Side-chain swaps in a nanobody against 2-C-methyl-D-erythritol 4-phosphate cytidylyltransferase

The starting design is a 122-residue nanobody that sits against a patch of mostly helices and loops on its target, 2-C-methyl-D-erythritol 4-phosphate cytidylyltransferase. Every structure and outcome here is a computer prediction, and binding has not been measured.

Target sequence: MDYQVVVLAAGQGRRMGAGENKVLLDLAGAPVIVHTLRVFETDPSCKGIVLVIRDDEKEQFRALVEDYRLKKVRTFAEGGKERQESVRSGLGVIKMDQKEIVLIHDGARPFITHREIARVTEAAAESGAALLAVPVKDTIKQVADFTVERTLERKSLWAAQTPQAFRLFLIRRAHQESLETHFMGTDDVSLVEQMGLPVKIVEGSYRNIKLTTPEDLVIAQTFLQRGEE

Starting nanobody: EVQLVESGGGLVQPGGSLTLSCAASGSTSNILMMAWYRQAPGKKRELVAGILDSGYRMYMDSVKGRFTISRDNAKNSVYLQMNSLRAEDTAVYYCAAMAELPDNPGDTPLYWGQGTLVTVSS

A model of the two together, with the target as the first chain:
Amino acid sequence: MDYQVVVLAAGQGRRMGAGENKVLLDLAGAPVIVHTLRVFETDPSCKGIVLVIRDDEKEQFRALVEDYRLKKVRTFAEGGKERQESVRSGLGVIKMDQKEIVLIHDGARPFITHREIARVTEAAAESGAALLAVPVKDTIKQVADFTVERTLERKSLWAAQTPQAFRLFLIRRAHQESLETHFMGTDDVSLVEQMGLPVKIVEGSYRNIKLTTPEDLVIAQTFLQRGEE
Amino acid sequence: EVQLVESGGGLVQPGGSLTLSCAASGSTSNILMMAWYRQAPGKKRELVAGILDSGYRMYMDSVKGRFTISRDNAKNSVYLQMNSLRAEDTAVYYCAAMAELPDNPGDTPLYWGQGTLVTVSS
Repeated sequence: MDYQVVVLAAGQGRRMGAGENKVLLDLAGAPVIVHTLRVFETDPSCKGIVLVIRDDEKEQFRALVEDYRLKKVRTFAEGGKERQESVRSGLGVIKMDQKEIVLIHDGARPFITHREIARVTEAAAESGAALLAVPVKDTIKQVADFTVERTLERKSLWAAQTPQAFRLFLIRRAHQESLETHFMGTDDVSLVEQMGLPVKIVEGSYRNIKLTTPEDLVIAQTFLQRGEE
Repeated sequence: EVQLVESGGGLVQPGGSLTLSCAASGSTSNILMMAWYRQAPGKKRELVAGILDSGYRMYMDSVKGRFTISRDNAKNSVYLQMNSLRAEDTAVYYCAAMAELPDNPGDTPLYWGQGTLVTVSS
């Protein structure tokens, strides 16, 4: 099942002196984003990558794509103030048929596998919208003002991951409606949910972590070493 | 441009059946999805059933097993067969379609019919 992917590398919500872009941090001799992009580069079903970046990092990413020979990176898009705006920017420059499959993926998730990509892509081709997710392992508390209000029923709770996969027409329509209603979701499928349309879950892997802290890089190094074993 | 005309609404007793029809006209070759939504008084419009161009059918939980969506491509029509009707199914039912614009490849507008009233009452 062929697809194109929008990969987010702009660090949404971090603008002023918030530190360096974490997808550019080194992981086993290459920036994190290179590990992520290589998954798609080596996938025969991936027909193109749109990389969403900070405007002030454009030349750095151009050099990176050239140096690591990431030929499937066809287009850069400029990230916005929020993650949803960055995704909209990437969807705005993608060139593909409206009925084809687009994936949206966090640049900080380098451990996604071709099998997981294929499964979520197939689900979206069938049902219009799907995401990878994993069952929540920890007990989840709803809290107000540092006081527990209740314990949520864990059986029905899943932690959302990326890729999130869509028929292109559906996610584009969802973004257009979000502009009209001023809706801000926390992930991509939430915009489809806002239209009242169903979204399918495909079970992912607990290894598909988003690298956001220094501790995550230590875990990531361990994953690379054990994967070789 | 796609125009949608619903028909088949009416008054029916609980446990009864009704078939809604939606005829599409205009630029129908580019329709990617057709769906039925409903809106009861004081409630938000909600998806009842949908059918993608792939043939994938979707249903809200409360109507699954009672309602069936189908499409007749020769007539450019979509149907909603409603069986075992309940009072809570009372609503205005709207046909909707998402269609690709051939000359504007970034836009798939959502078209709506005018609605047809279904009343389930003894």

Residues are numbered sequentially along each chain, without an antibody numbering scheme. The target's F169 is surrounded by all three binding loops: L32 and M33 from CDR1, L52 from CDR2, and M98 and T108 from CDR3. Nearby, binder D53 pairs with target R167, while CDR3 reaches target Q98 and R173. Binder Y56 rests on target E126 and S127, and binder L47 and M58 cover target L197.

1. Binder L52 lies against target S127 and F169. What happens when L52R puts a long, charged side chain there?

Result: The variant is predicted to bind much more weakly, and the starting design remains the running best. No reliable pose emerges, so the reason is an inference: arginine is probably too long and too polar for the space leucine fills.

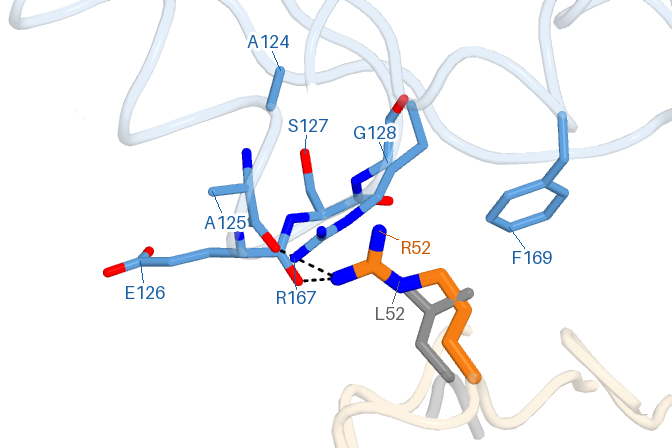
The L52R swap, with the old side chain gray, the new one orange and target residues, including S127, R167 and F169, blue. In every panel, a dashed line is a polar contact in that particular model; only those that persist from model to model count as bonds in the text.

2. Binder G106, in CDR3, only grazes target Q98 and R172. Does adding an acid with G106D make a difference?

Result: Predicted affinity is essentially unchanged, and the swap is not kept. The aspartate forms a salt bridge with target R172 and a backbone hydrogen bond to Q98. The cost of taking water away from the charges may cancel the gain.

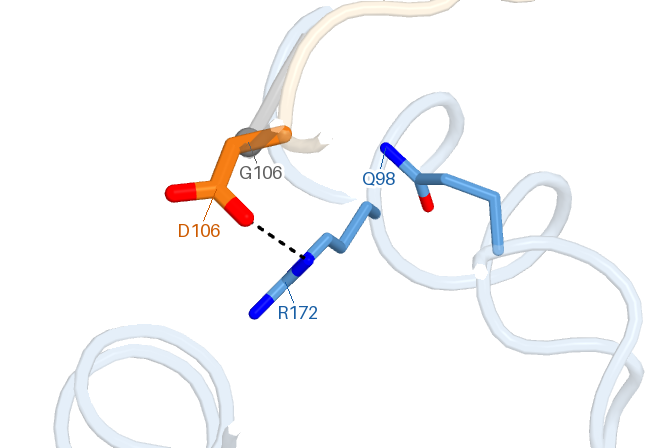
G106D beside target Q98 and R172.

3. Binder L32 rests on target K99 and F169. How does L32I, which rearranges the same atoms, fare?

Result: Predicted affinity falls sharply, so leucine stays. The nanobody cannot be placed with confidence. Isoleucine branches right next to the backbone, which may crowd the loop or aim the side chain poorly.

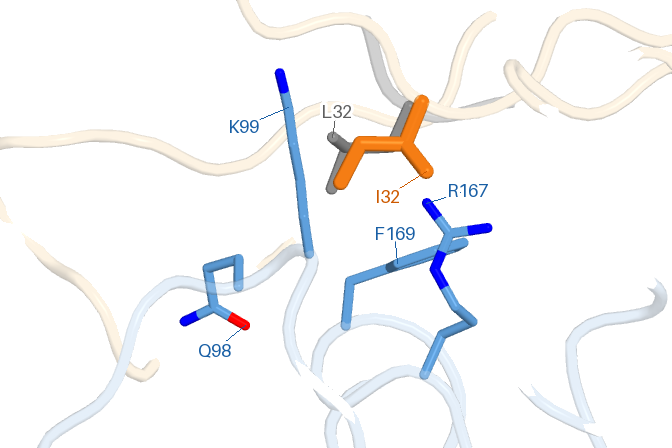
L32I among target Q98, K99, R167 and F169.

4. Binder D53 makes a salt bridge with target R167. What does reversing its charge with D53R do?

Result: This variant is predicted to bind far more weakly and is dropped. There is no trustworthy pose to inspect, but an arginine would give up the salt bridge and probably be repelled by target R167 and K99.

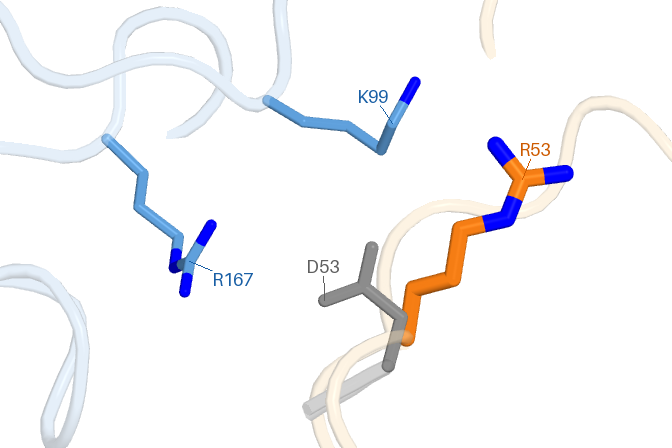
D53R near target K99 and R167.

5. Binder L32 touches target K99 and F169, while binder G106 skims target Q98 and R172. What if L32M and G106Y are made together?

Result: Predicted affinity holds about level, and neither swap is carried forward. Methionine keeps both of leucine's partners and adds target Q98, while tyrosine leans on target G92 and R172. The swaps may each be neutral, or they may offset one another.

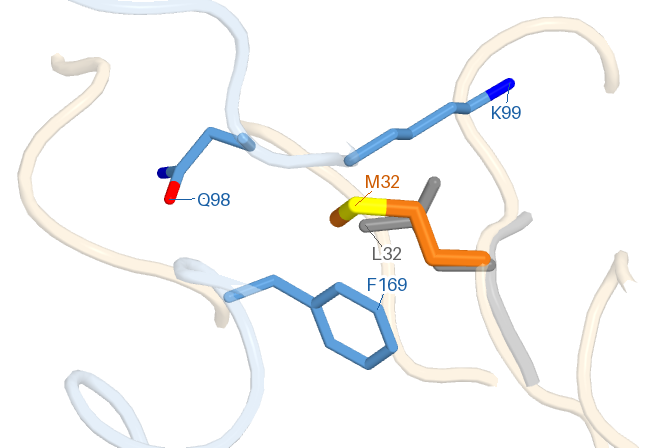
L32M with target Q98, K99 and F169.

6. Binder L52 contacts target S127 and F169, and binder T108 contacts target Q98 and F169. What comes of trimming a carbon from each, with L52V and T108S?

Result: Predicted affinity falls steeply, and both swaps are discarded. No dependable pose is found. Looser packing around target F169 is a plausible cause, though this variant cannot separate the two swaps.

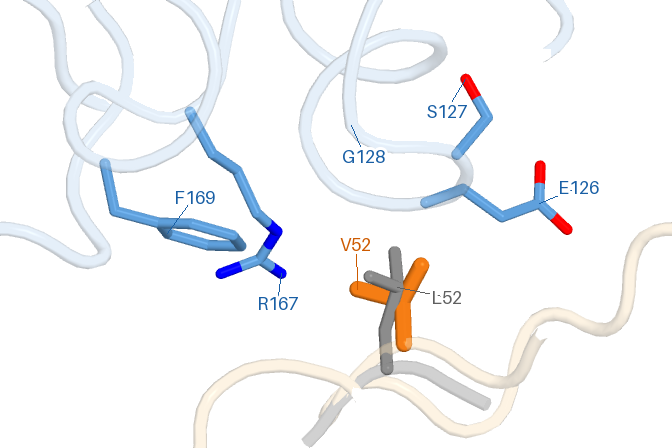
L52V near target S127, R167 and F169.

7. Binder L32 sits on target K99 and F169, and binder L110 on target R173. How does the design respond to L32A with L110S?

Result: It is predicted to bind more weakly, so both leucines remain. Alanine reaches only target F169, serine hardly meets R173, and binder T108 loses its contact with target Q98. The smaller side chains probably bury less surface, but the share of each is unknown.

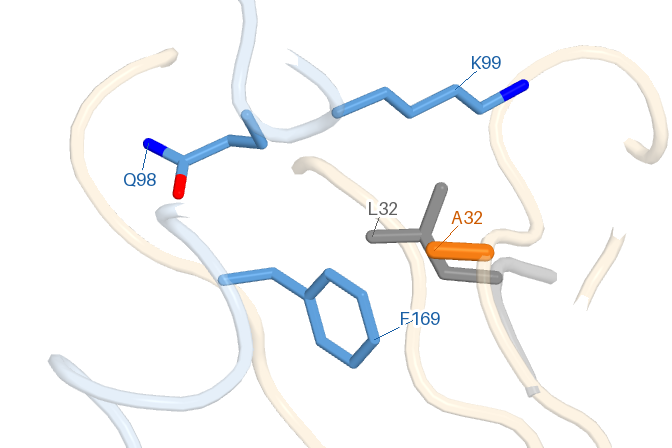
L32A with target Q98, K99 and F169.

8. Binder S54, in CDR2, is scarcely in contact with target A125, E126 and R167. What does an amide do here, in S54N?

Result: Predicted affinity rises, and this variant becomes the running best. Asparagine hydrogen-bonds to the backbone of target A125 and E126, near the end of a helix. Its extra length probably reaches groups that serine cannot.

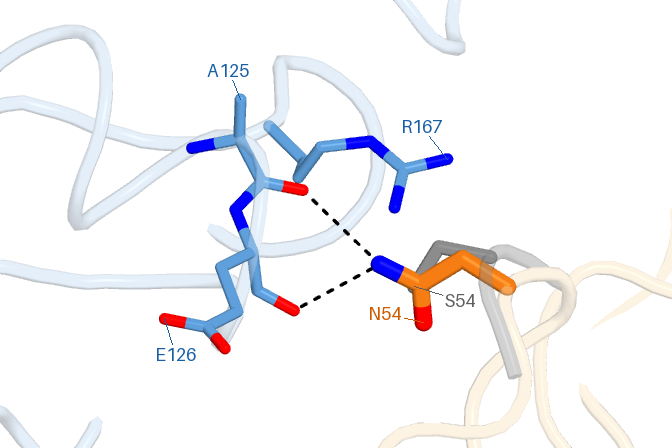
S54N beside target A125, E126 and R167.

9. With N54 now next door, binder D53 still pairs with target R167. What follows from D53P?

Result: The variant is predicted to bind more weakly than the running best, and aspartate stays. Proline merely brushes target K99 and F169. Losing the salt bridge is the likely cost, and the rigid ring may also strain the loop.

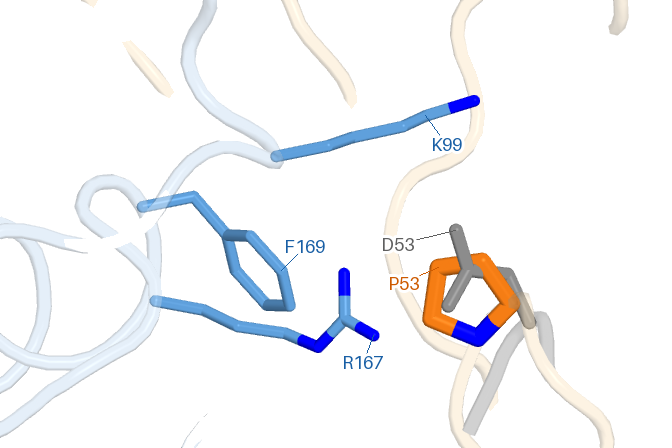
D53P among target K99, R167 and F169.

10. Binder T108 lies against target Q98 and F169 and has a backbone hydrogen bond to R173. What does T108S do alone?

Result: Predicted affinity barely moves, and threonine is retained. Serine trades those contacts for a hydrogen bond to target Q98, which may compensate. This points to L52V as the main problem in variant 6, although that variant also lacks N54.

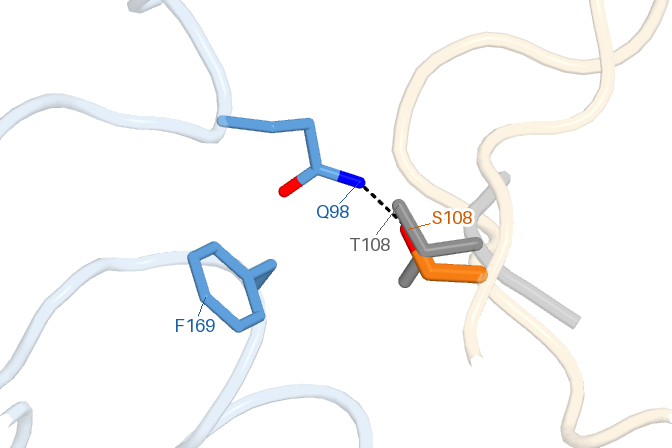
T108S beside target Q98 and F169.

11. Binder L32 meets target K99 and F169, while binder D107, in CDR3, only grazes target Q98. Where do L32F and D107I together take the design?

Result: The variant is predicted to bind more tightly, and both swaps enter the running best. Phenylalanine spreads across target Q98, K99 and F169, isoleucine still hardly reaches Q98, and binder E100 loses its contact with that glutamine. The broad ring may pack better, but removing the charge at binder position 107 could also matter, so neither swap gets sole credit.

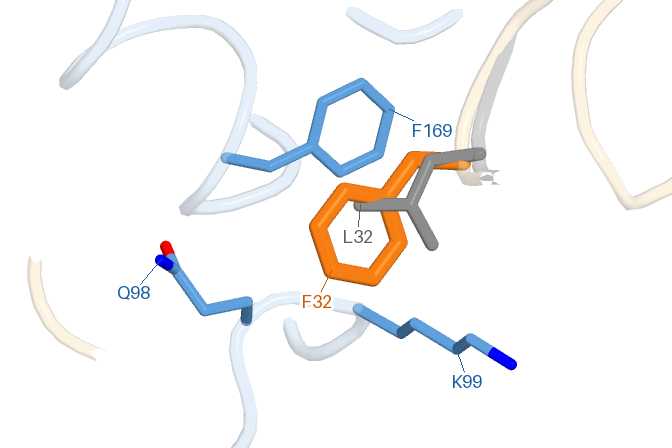
L32F with target Q98, K99 and F169.

12. In the running best, binder T108 hydrogen-bonds to target Q98 and has a backbone hydrogen bond to R173. What happens when T108V replaces its hydroxyl with a methyl group?

Result: Predicted affinity rises, and the swap is carried forward. Valine gives up the bond to target Q98, keeps the backbone bond, and nestles against target F169 and R173. A nonpolar group probably suits that aromatic ring and the arginine's hydrocarbon stem.

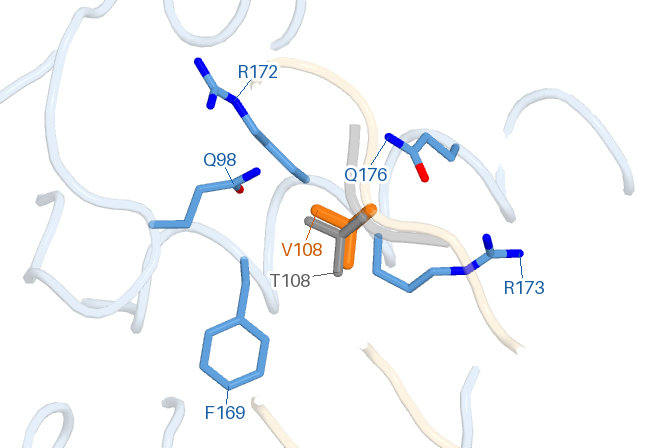
T108V among target Q98, F169, R172, R173 and Q176.

13. Binder F32 covers target Q98, K99 and F169. Does the hydroxyl added by F32Y matter?

Result: The variant is predicted to bind about as tightly, and phenylalanine stays. Tyrosine touches the same three residues, which suggests that the ring does the work.

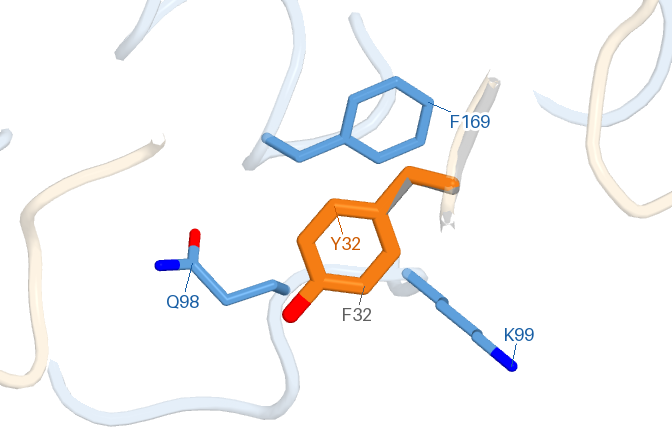
F32Y with target Q98, K99 and F169.

14. Binder N104 belongs to CDR3 but has no lasting contact with the target. What does N104S change?

Result: Predicted affinity stays much the same, and the swap is left behind. Serine likewise has no steady partner, so the interface probably senses little difference.

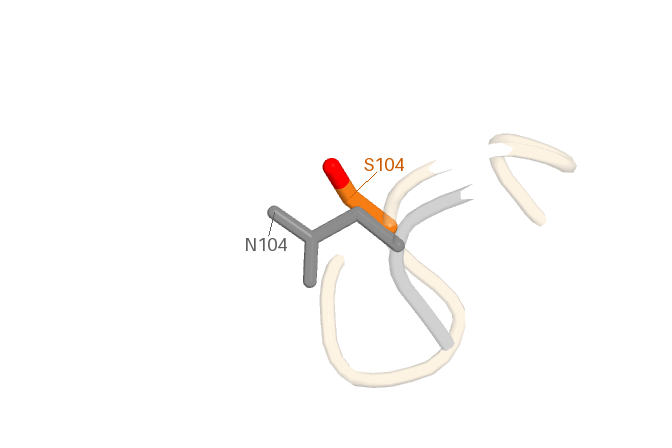
N104S, with no target residue close enough to be drawn.

15. Binder N54 hydrogen-bonds to the backbone of target A125 and E126. How does an aromatic side chain fare here, in N54Y?

Result: Predicted affinity falls, so asparagine is kept. Tyrosine preserves those bonds, presses on target E126 and R167, and hydrogen-bonds to R167, while binder M98 gains contact with target M195. However, binder L52 leaves target S127, binder D53 loses its salt bridge to target R167, and binder Y56 loses a hydrogen bond to target K200. The bulky ring seems to make its contacts at its neighbours' expense.

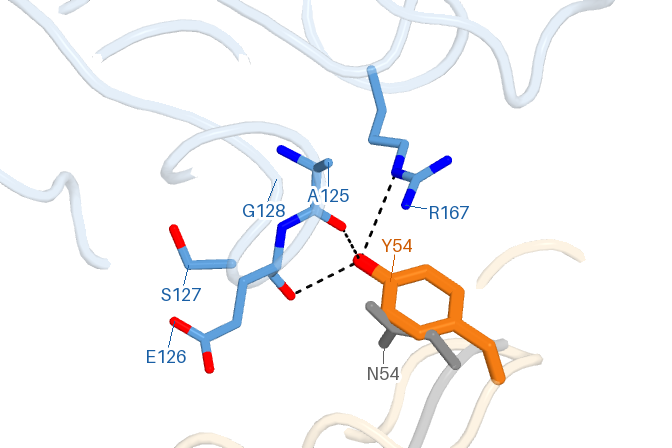
N54Y near target A125, E126, S127 and R167.

The overall best is variant 12, which carries L32F, S54N, D107I and T108V. It is predicted to bind much more tightly than the starting design, and its interface is modelled with confidence.

Final nanobody: EVQLVESGGGLVQPGGSLTLSCAASGSTSNIFMMAWYRQAPGKKRELVAGILDNGYRMYMDSVKGRFTISRDNAKNSVYLQMNSLRAEDTAVYYCAAMAELPDNPGIVPLYWGQGTLVTVSS

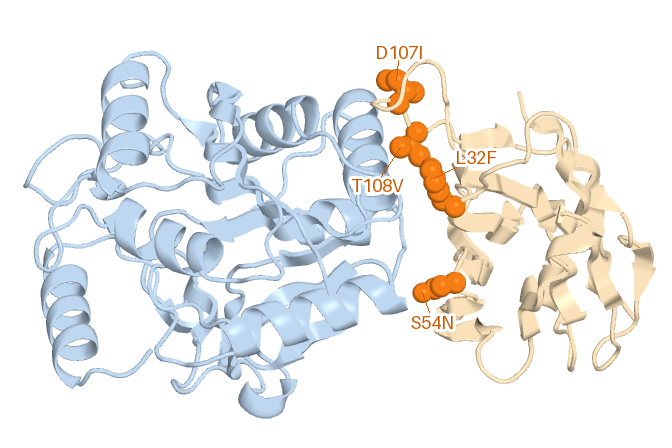
The whole final complex, with the target pale blue, the binder pale orange and the side chains that differ from the start as orange spheres.

What, then, does this target want from a binder? The predictions favor nonpolar cover over target F169 and R173, supplied by binder F32, M98, V108 and L110. At binder position 32, phenylalanine and tyrosine serve about equally, and at 108 valine is preferred to threonine. In CDR2 they favor leucine at 52 against target S127, aspartate at 53 between target K99 and R167, and a compact amide at 54 for the backbone of target A125 and E126. Binder L47, Y56, M58 and P105 also make contacts but are untested, while the swaps tried at 104 and 106 bring no clear gain.

The predictions disfavor isoleucine at binder position 32, arginine and probably valine at 52, arginine or proline at 53, tyrosine at 54, and shrinking 32 and 110 together. They favor side chains that fit while leaving neighbouring contacts intact, since an added contact does not always raise predicted affinity.